The target is flavoredoxin, a protein from bacteria of the order Eubacteriales. The site in question spans strands, helices and loops, and mixes glycines and threonines with hydrophobic and positively charged side chains.

The target sequence: MNQLDYTDKMDLVTRQLGNGGVFLNTGSLDAPNTMTIGWGSVGVYWGKPVFVVMVRYSRHSFKAINEMKNFTVSIPLHDMKKELGYCGTRTGREGNKFAACGLTAEAAQSVTAPIVGECELHYECKVIAKQSMEPTLVCPDILQRYYGDGDFHTYFYGEIVNCYEK

The starting design, a 69-residue minibinder: MKEYDEDDEEDFEELAAEVFAYLINRYGDREGDEDVRRLGGVPTIEDLARQLLEKRGEEVFADIERRER

Predicted complex (target, then binder):
Amino acid sequence: MNQLDYTDKMDLVTRQLGNGGVFLNTGSLDAPNTMTIGWGSVGVYWGKPVFVVMVRYSRHSFKAINEMKNFTVSIPLHDMKKELGYCGTRTGREGNKFAACGLTAEAAQSVTAPIVGECELHYECKVIAKQSMEPTLVCPDILQRYYGDGDFHTYFYGEIVNCYEK
Amino acid sequence: MKEYDEDDEEDFEELAAEVFAYLINRYGDREGDEDVRRLGGVPTIEDLARQLLEKRGEEVFADIERRER
Repeated sequence: MNQLDYTDKMDLVTRQLGNGGVFLNTGSLDAPNTMTIGWGSVGVYWGKPVFVVMVRYSRHSFKAINEMKNFTVSIPLHDMKKELGYCGTRTGREGNKFAACGLTAEAAQSVTAPIVGECELHYECKVIAKQSMEPTLVCPDILQRYYGDGDFHTYFYGEIVNCYEK
Repeated sequence: MKEYDEDDEEDFEELAAEVFAYLINRYGDREGDEDVRRLGGVPTIEDLARQLLEKRGEEVFADIERRER
């Protein structure tokens, strides 16, 4: 395991978000959950390193993030397109989603949410803010293209408390 | 027009990955079958991959966008 500064691999994170996604993990090692995300960012907010993740209200993980106030992001640095695809089409309602998607839940170092053991790059985050989308403040083209069904994202601002490569 | 082999596991997996990458970019996040319920039976990744094996991929993606709107 190689400890990282939050800036060390930001380019890989952004590229992977745009090319098949990454795993957003919630819950605990005893009740783990994961979903696939393709939109987000790493930056500086309130003087802190922050991973911003976006989750639609309808998603199963939405409740877990709100209750647990932490999450992890696991980024594969090798081809995991099959697992990302399965994870994106499976719901936690039907049992242990890690096992169903062929993934191994491992304990994080700093938060209760697990990590994906098969991934190399991990961000462990504590939620320090969230923000609902205000539709009247969003470009109409974006509303029409991405939110015609009214299932808006909430932004979760996760302070990065640990970042490492395994 | 070429016919694709539905039983070719490598062709299927490659096309399924392309469909998934398109969907995650299109939706931003995905978790389970909420999109299926909301959209009234949006084809599974497997169904769309089979369609890509039978058609050009660009036509399948255009069909997905039309059905989502």

Every structure and outcome here is a computer model's view of the interface, and none was measured in a lab. The starting design is the current lead as we begin, but it has no reliable position on the target, so its contacts are unknown.

Do Asp29Asn and Arg30Pro, in the loop after the binder's first helix, make it bind more tightly or more loosely? More loosely, the prediction says. No dependable pose emerges to show whether the lost charges or the rigid proline matter.

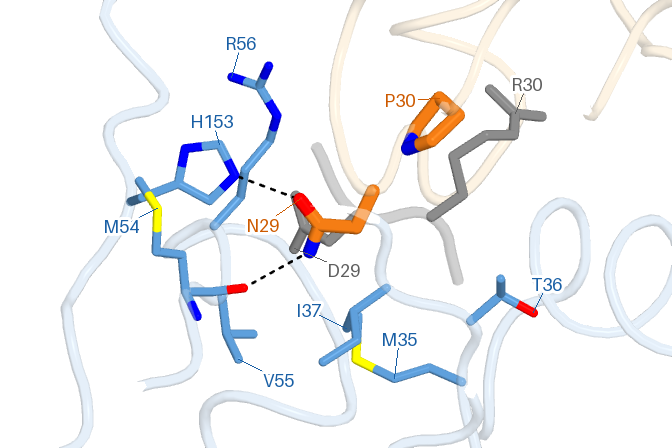
Asp29Asn and Arg30Pro, with old side chains in gray, new ones in orange, and target residues including Met35, Arg56 and His153 in blue. Only one of the repeated predictions is pictured each time, with dashes for its possible hydrogen bonds; the text counts only contacts that most of the models share.

Does Gly32Leu, which adds a side chain to the same loop, give a better or a worse binder? Neither: predicted binding stays comparable to the current lead's. The placement is still uncertain, and the replacement is dropped.

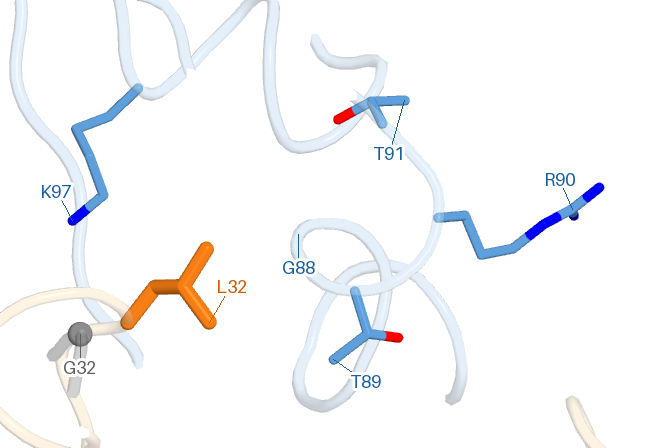
Gly32Leu near target Gly88, Thr89 and Lys97.

What do Ala21Arg and Asn25Gln, both in the first helix, do to binding? They are predicted to impair it. Both lengthen a side chain and one adds positive charge, but without a trustworthy pose the cause stays open.

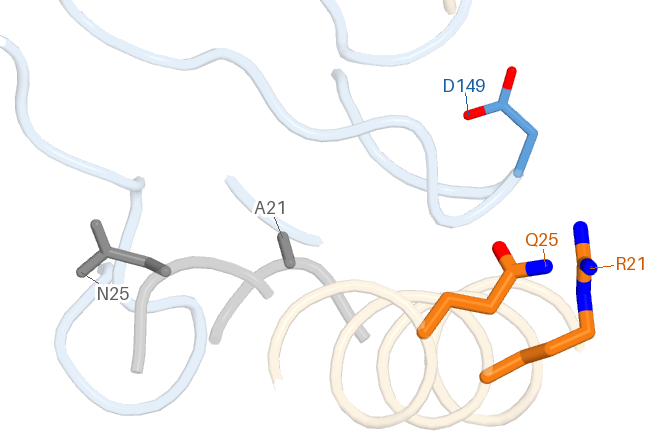
Ala21Arg and Asn25Gln with target Asp149, the old binder laid onto the new pose.

Does Ala16Leu, a larger hydrophobic residue on that helix, outperform the current lead? No, they are modelled to perform alike. Leu16 finds no lasting contact with the target, which may be why it adds nothing.

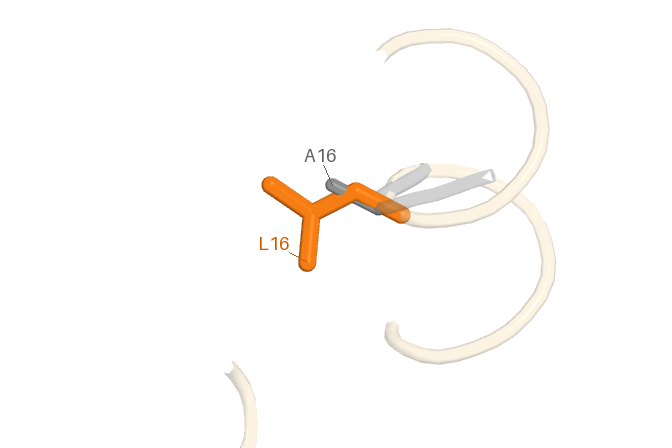
Ala16Leu, with no target residue close enough to draw.

Do Arg26Tyr in the first helix and Arg30Phe in the loop make a better binder? No, predicted binding is no different. Tyr26 rests against target Arg145 and hydrogen bonds to its backbone, while Phe30 lies on target Gly88 and forms a backbone hydrogen bond with Thr36. Plausible contacts do not guarantee a gain, and the starting design stays.

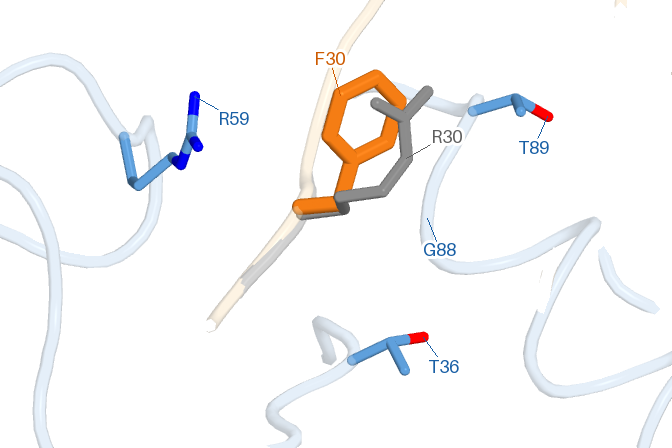
Arg30Phe among target Thr36, Arg59, Gly88 and Thr89.

Does Asp29Asn, now paired with Arg69Gln at the binder's tail, tighten or loosen binding? It loosens it in the model, and the pose remains unresolved. Both steps with Asn29 have fallen behind, hinting that the aspartate's charge is useful, though neither tests it alone.

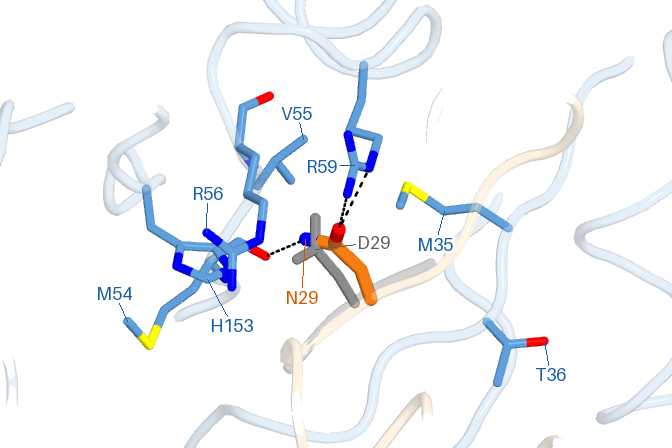
Asp29Asn near target Met35, Arg56, Arg59 and His153.

Is the binder better or worse with Glu31Leu, which trades an acid in the loop for a hydrophobic side chain? Neither; it is expected to bind comparably, so the current lead holds. Leu31 only grazes target Thr89, probably too lightly to matter.

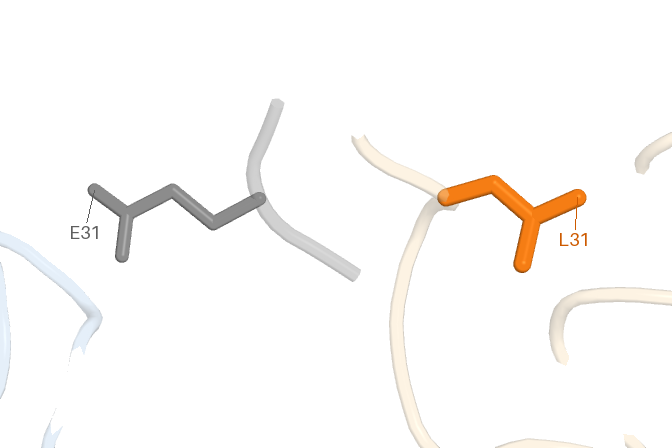
Glu31Leu, the old binder laid onto the new pose, with no target residue near enough to draw.

How do Phe20Pro and Arg26Asn, both in the first helix, affect binding? They impair it, by the model's estimate. There is no reliable pose to inspect, but proline lacks the backbone hydrogen a helix needs, so a disrupted helix is one plausible cause.

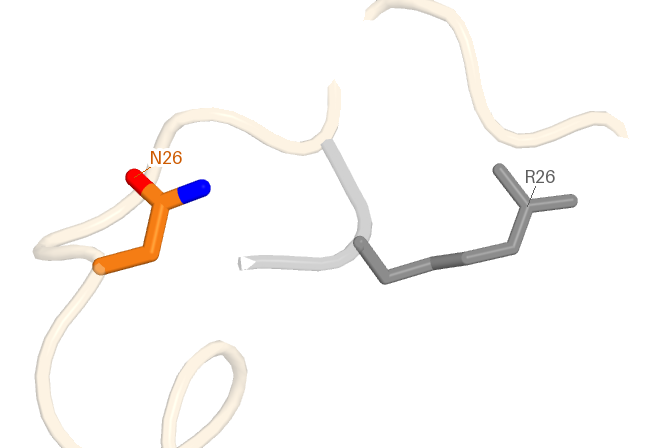
Arg26Asn, the old binder laid onto the new pose, with no target residue in drawing range.

Does a loop carrying Gly28Val and Asp29Trp outperform the current lead? No, it is predicted to underperform, and its placement is unclear. Swapping a flexible glycine and a small acid for bulky side chains may restrict the shapes the loop can take.

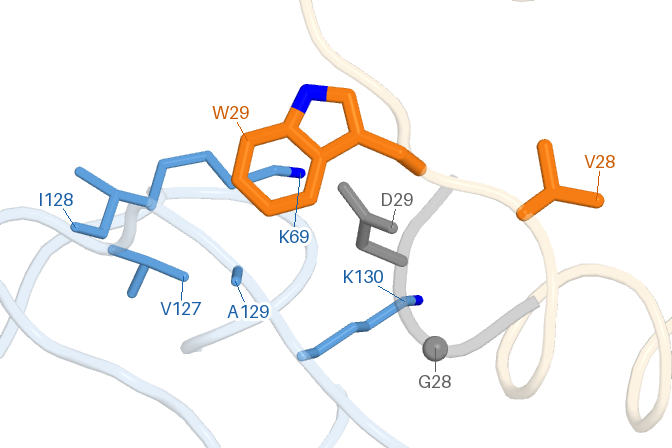
Gly28Val and Asp29Trp with target Lys69, Val127, Ile128 and Lys130, the old binder laid onto the new pose.

Do Ala17Trp in the first helix and Asp35Glu in the second make a better binder? No, a worse one in the prediction. Both add bulk, but with no settled pose neither can be singled out.

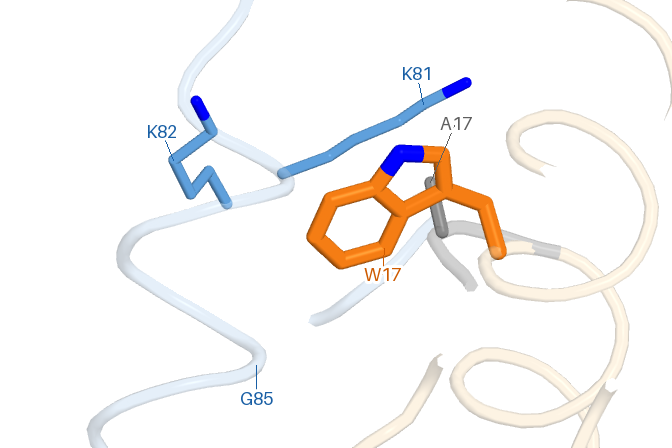
Ala17Trp beside target Lys81, Lys82 and Gly85.

Is binding tighter or looser with Glu31Asp in the loop and Ile45Leu in the third helix? Tighter, as modelled, and this variant becomes the current lead. Asp31 nestles against target Met35, Arg59 and His60, hydrogen bonding to the backbones of His60 and Ser61 and to the Ser61 side chain. Leu45 meets target Gly85 and Tyr86. The shorter acid may fit this polar niche well, though the step cannot divide the credit between the replacements.

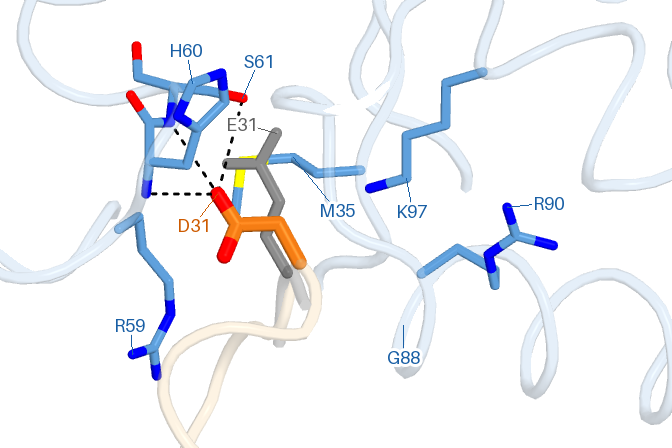
Glu31Asp among target Met35, Arg59, His60, Ser61 and Lys97.

Binder Glu68, in the fourth helix, has no consistent contact with the target, so does Glu68Asn give a better or a worse binder? A worse one, the model suggests, and it is set aside. The pose becomes uncertain, a result the old residue's contacts do not explain.

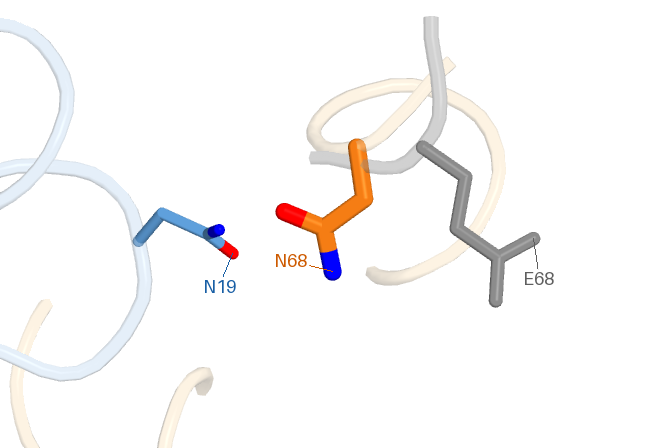
Glu68Asn near target Asn19.

In the second helix, binder Asp33 hydrogen bonds to target Thr91 and forms a salt bridge with Arg93. What does Asp33Glu do? It impairs predicted binding, and the pose is no longer dependable, so Asp33 stays. Since the charge is unchanged, the extra length probably spoils the fit.

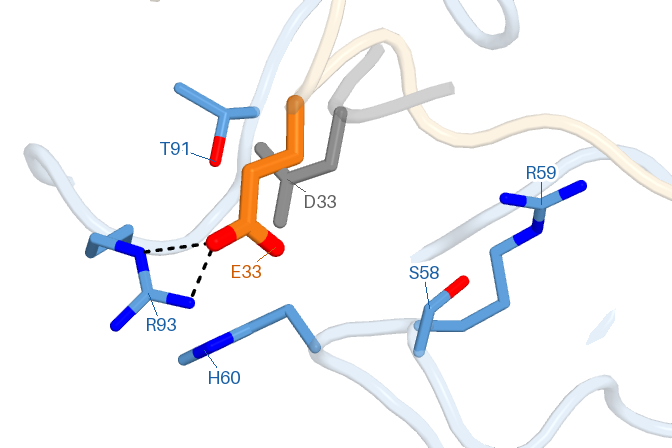
Asp33Glu near target Arg59, Thr91 and Arg93.

Binder Arg30 shares a backbone hydrogen bond with target Thr36 and leans on Gly88, while binder Glu68 still lacks a steady partner. Does Arg30Phe with Glu68Asn outperform the current lead? Yes, by a large predicted margin, and both are carried forward.

Phe30 keeps the arginine's contacts, and Asn68 hydrogen bonds to target Lys81. Elsewhere, binder Ile24, Arg26 and Asp31 gain contacts with target Ile37, Tyr146 and Gly88, respectively. Salt bridges to target Lys82 and Arg145 disappear, as does packing on Tyr86. Because Glu68Asn alone did harm, Phe30 appears to make the difference in this pairing. It may steady the loop or remove a positive charge from an already positive site, but context seems to matter, since it brought no gain alongside Arg26Tyr in the starting design.

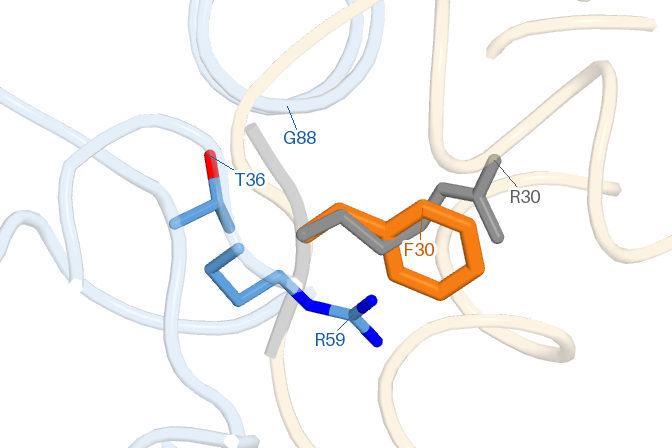
Arg30Phe with target Thr36, Arg59 and Gly88.

Does Phe61Tyr, at a fourth-helix position with no stable target contact, make a better binder? Yes, the model says it does, and this becomes the current lead. Tyr61 has no stable target contact either, so the interface does not explain the benefit of its hydroxyl.

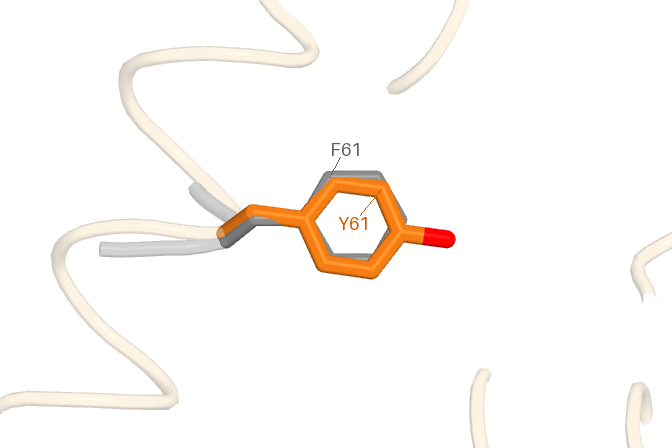
Phe61Tyr, with no target residue close enough to show.

Binder Ile24, in the first helix, sits against target Gly20, Thr36 and Ile37. Does Ile24Leu bind more tightly or more loosely? Neither; it is predicted to bind about as well, and is not kept. Leu24 holds on to target Thr36 and Ile37 and trades Gly20 for Gly38. Binder Asn25 gains a hydrogen bond to the backbone of target Gly18, while binder Arg26 loses touch with target Tyr146. Either hydrophobic shape seems to serve.

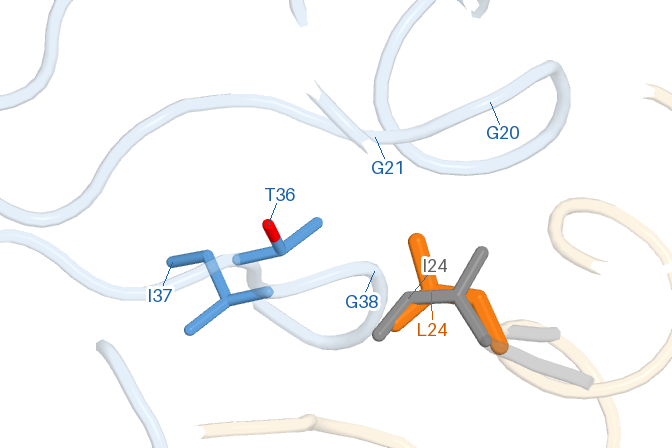
Ile24Leu among target Gly20, Thr36, Ile37 and Gly38.

Binder Glu14, in the first helix, only brushes target Lys82, whereas binder Asp31 hydrogen bonds to target His60, Ser61 and Gly88 and forms a salt bridge with Lys97. What do Glu14Lys and Asp31Tyr do to binding? They impair it severely in the prediction, leaving no reliable pose, and both are dropped. A large, neutral ring probably cannot reproduce the aspartate's network, though a new lysine near target Lys82 could also hurt.

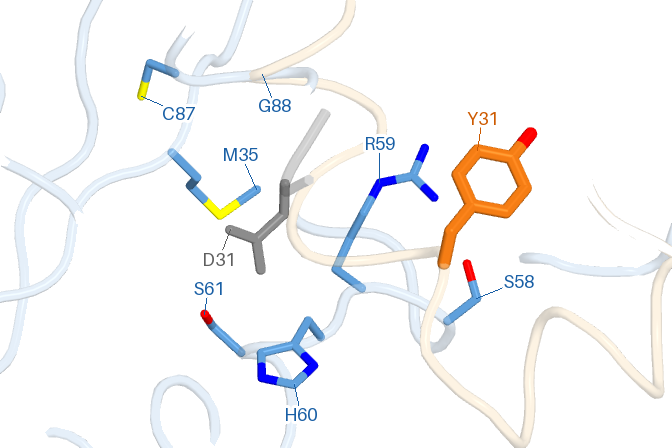
Asp31Tyr, the variant laid onto the earlier design's pose, with target Met35, Arg59, His60, Ser61 and Gly88.

The best design overall carries Arg30Phe, Glu31Asp, Ile45Leu, Phe61Tyr and Glu68Asn. It has a confidently modelled interface and is predicted to bind far better than the start.

Its sequence: MKEYDEDDEEDFEELAAEVFAYLINRYGDFDGDEDVRRLGGVPTLEDLARQLLEKRGEEVYADIERRNR

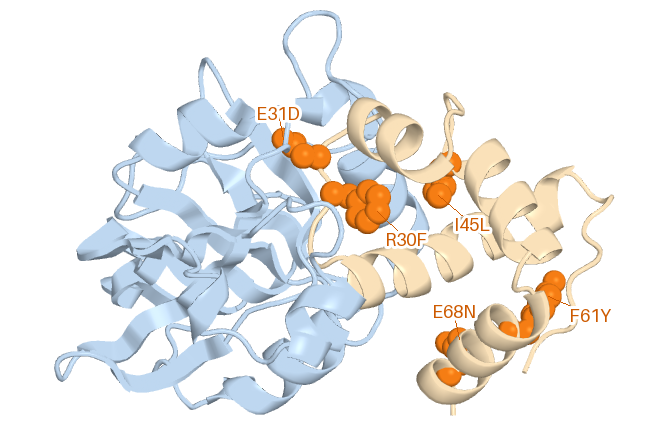
The whole final complex, with the target in pale blue, the binder in pale orange, and side chains that differ from the start as orange spheres.

So what does this target want? The predictions favor short acidic side chains in and just after the binder's central loop. Asp29 forms salt bridges with target Arg56 and Arg59, Asp31 engages target Ser61 and Lys97, Asp33 reaches target Thr91 and Arg93, and Asp35 pairs with target Arg59. Between them, binder Gly28, Phe30 and Gly32 hydrogen bond backbone to backbone with the target, and phenylalanine is favored over arginine at 30 when Asp31, Leu45 and Asn68 are present.

Hydrophobic residues support this polar core. Binder Phe20 covers target Thr36, Leu84, Gly85, Gly88 and Thr89, isoleucine or leucine at 24 lies against target Thr36 and Ile37, and Leu45 rests on target Thr89. Binder Glu18 and Asn68 offer polar partners to target Lys81, and Tyr61 is favored without any steady contact.

The predictions argue against lengthening Asp33 or introducing Asn68 on its own. Less directly, because these replacements came in pairs, they also discourage giving up Asp29, putting an aromatic ring at 31, and placing proline in the first helix or the central loop.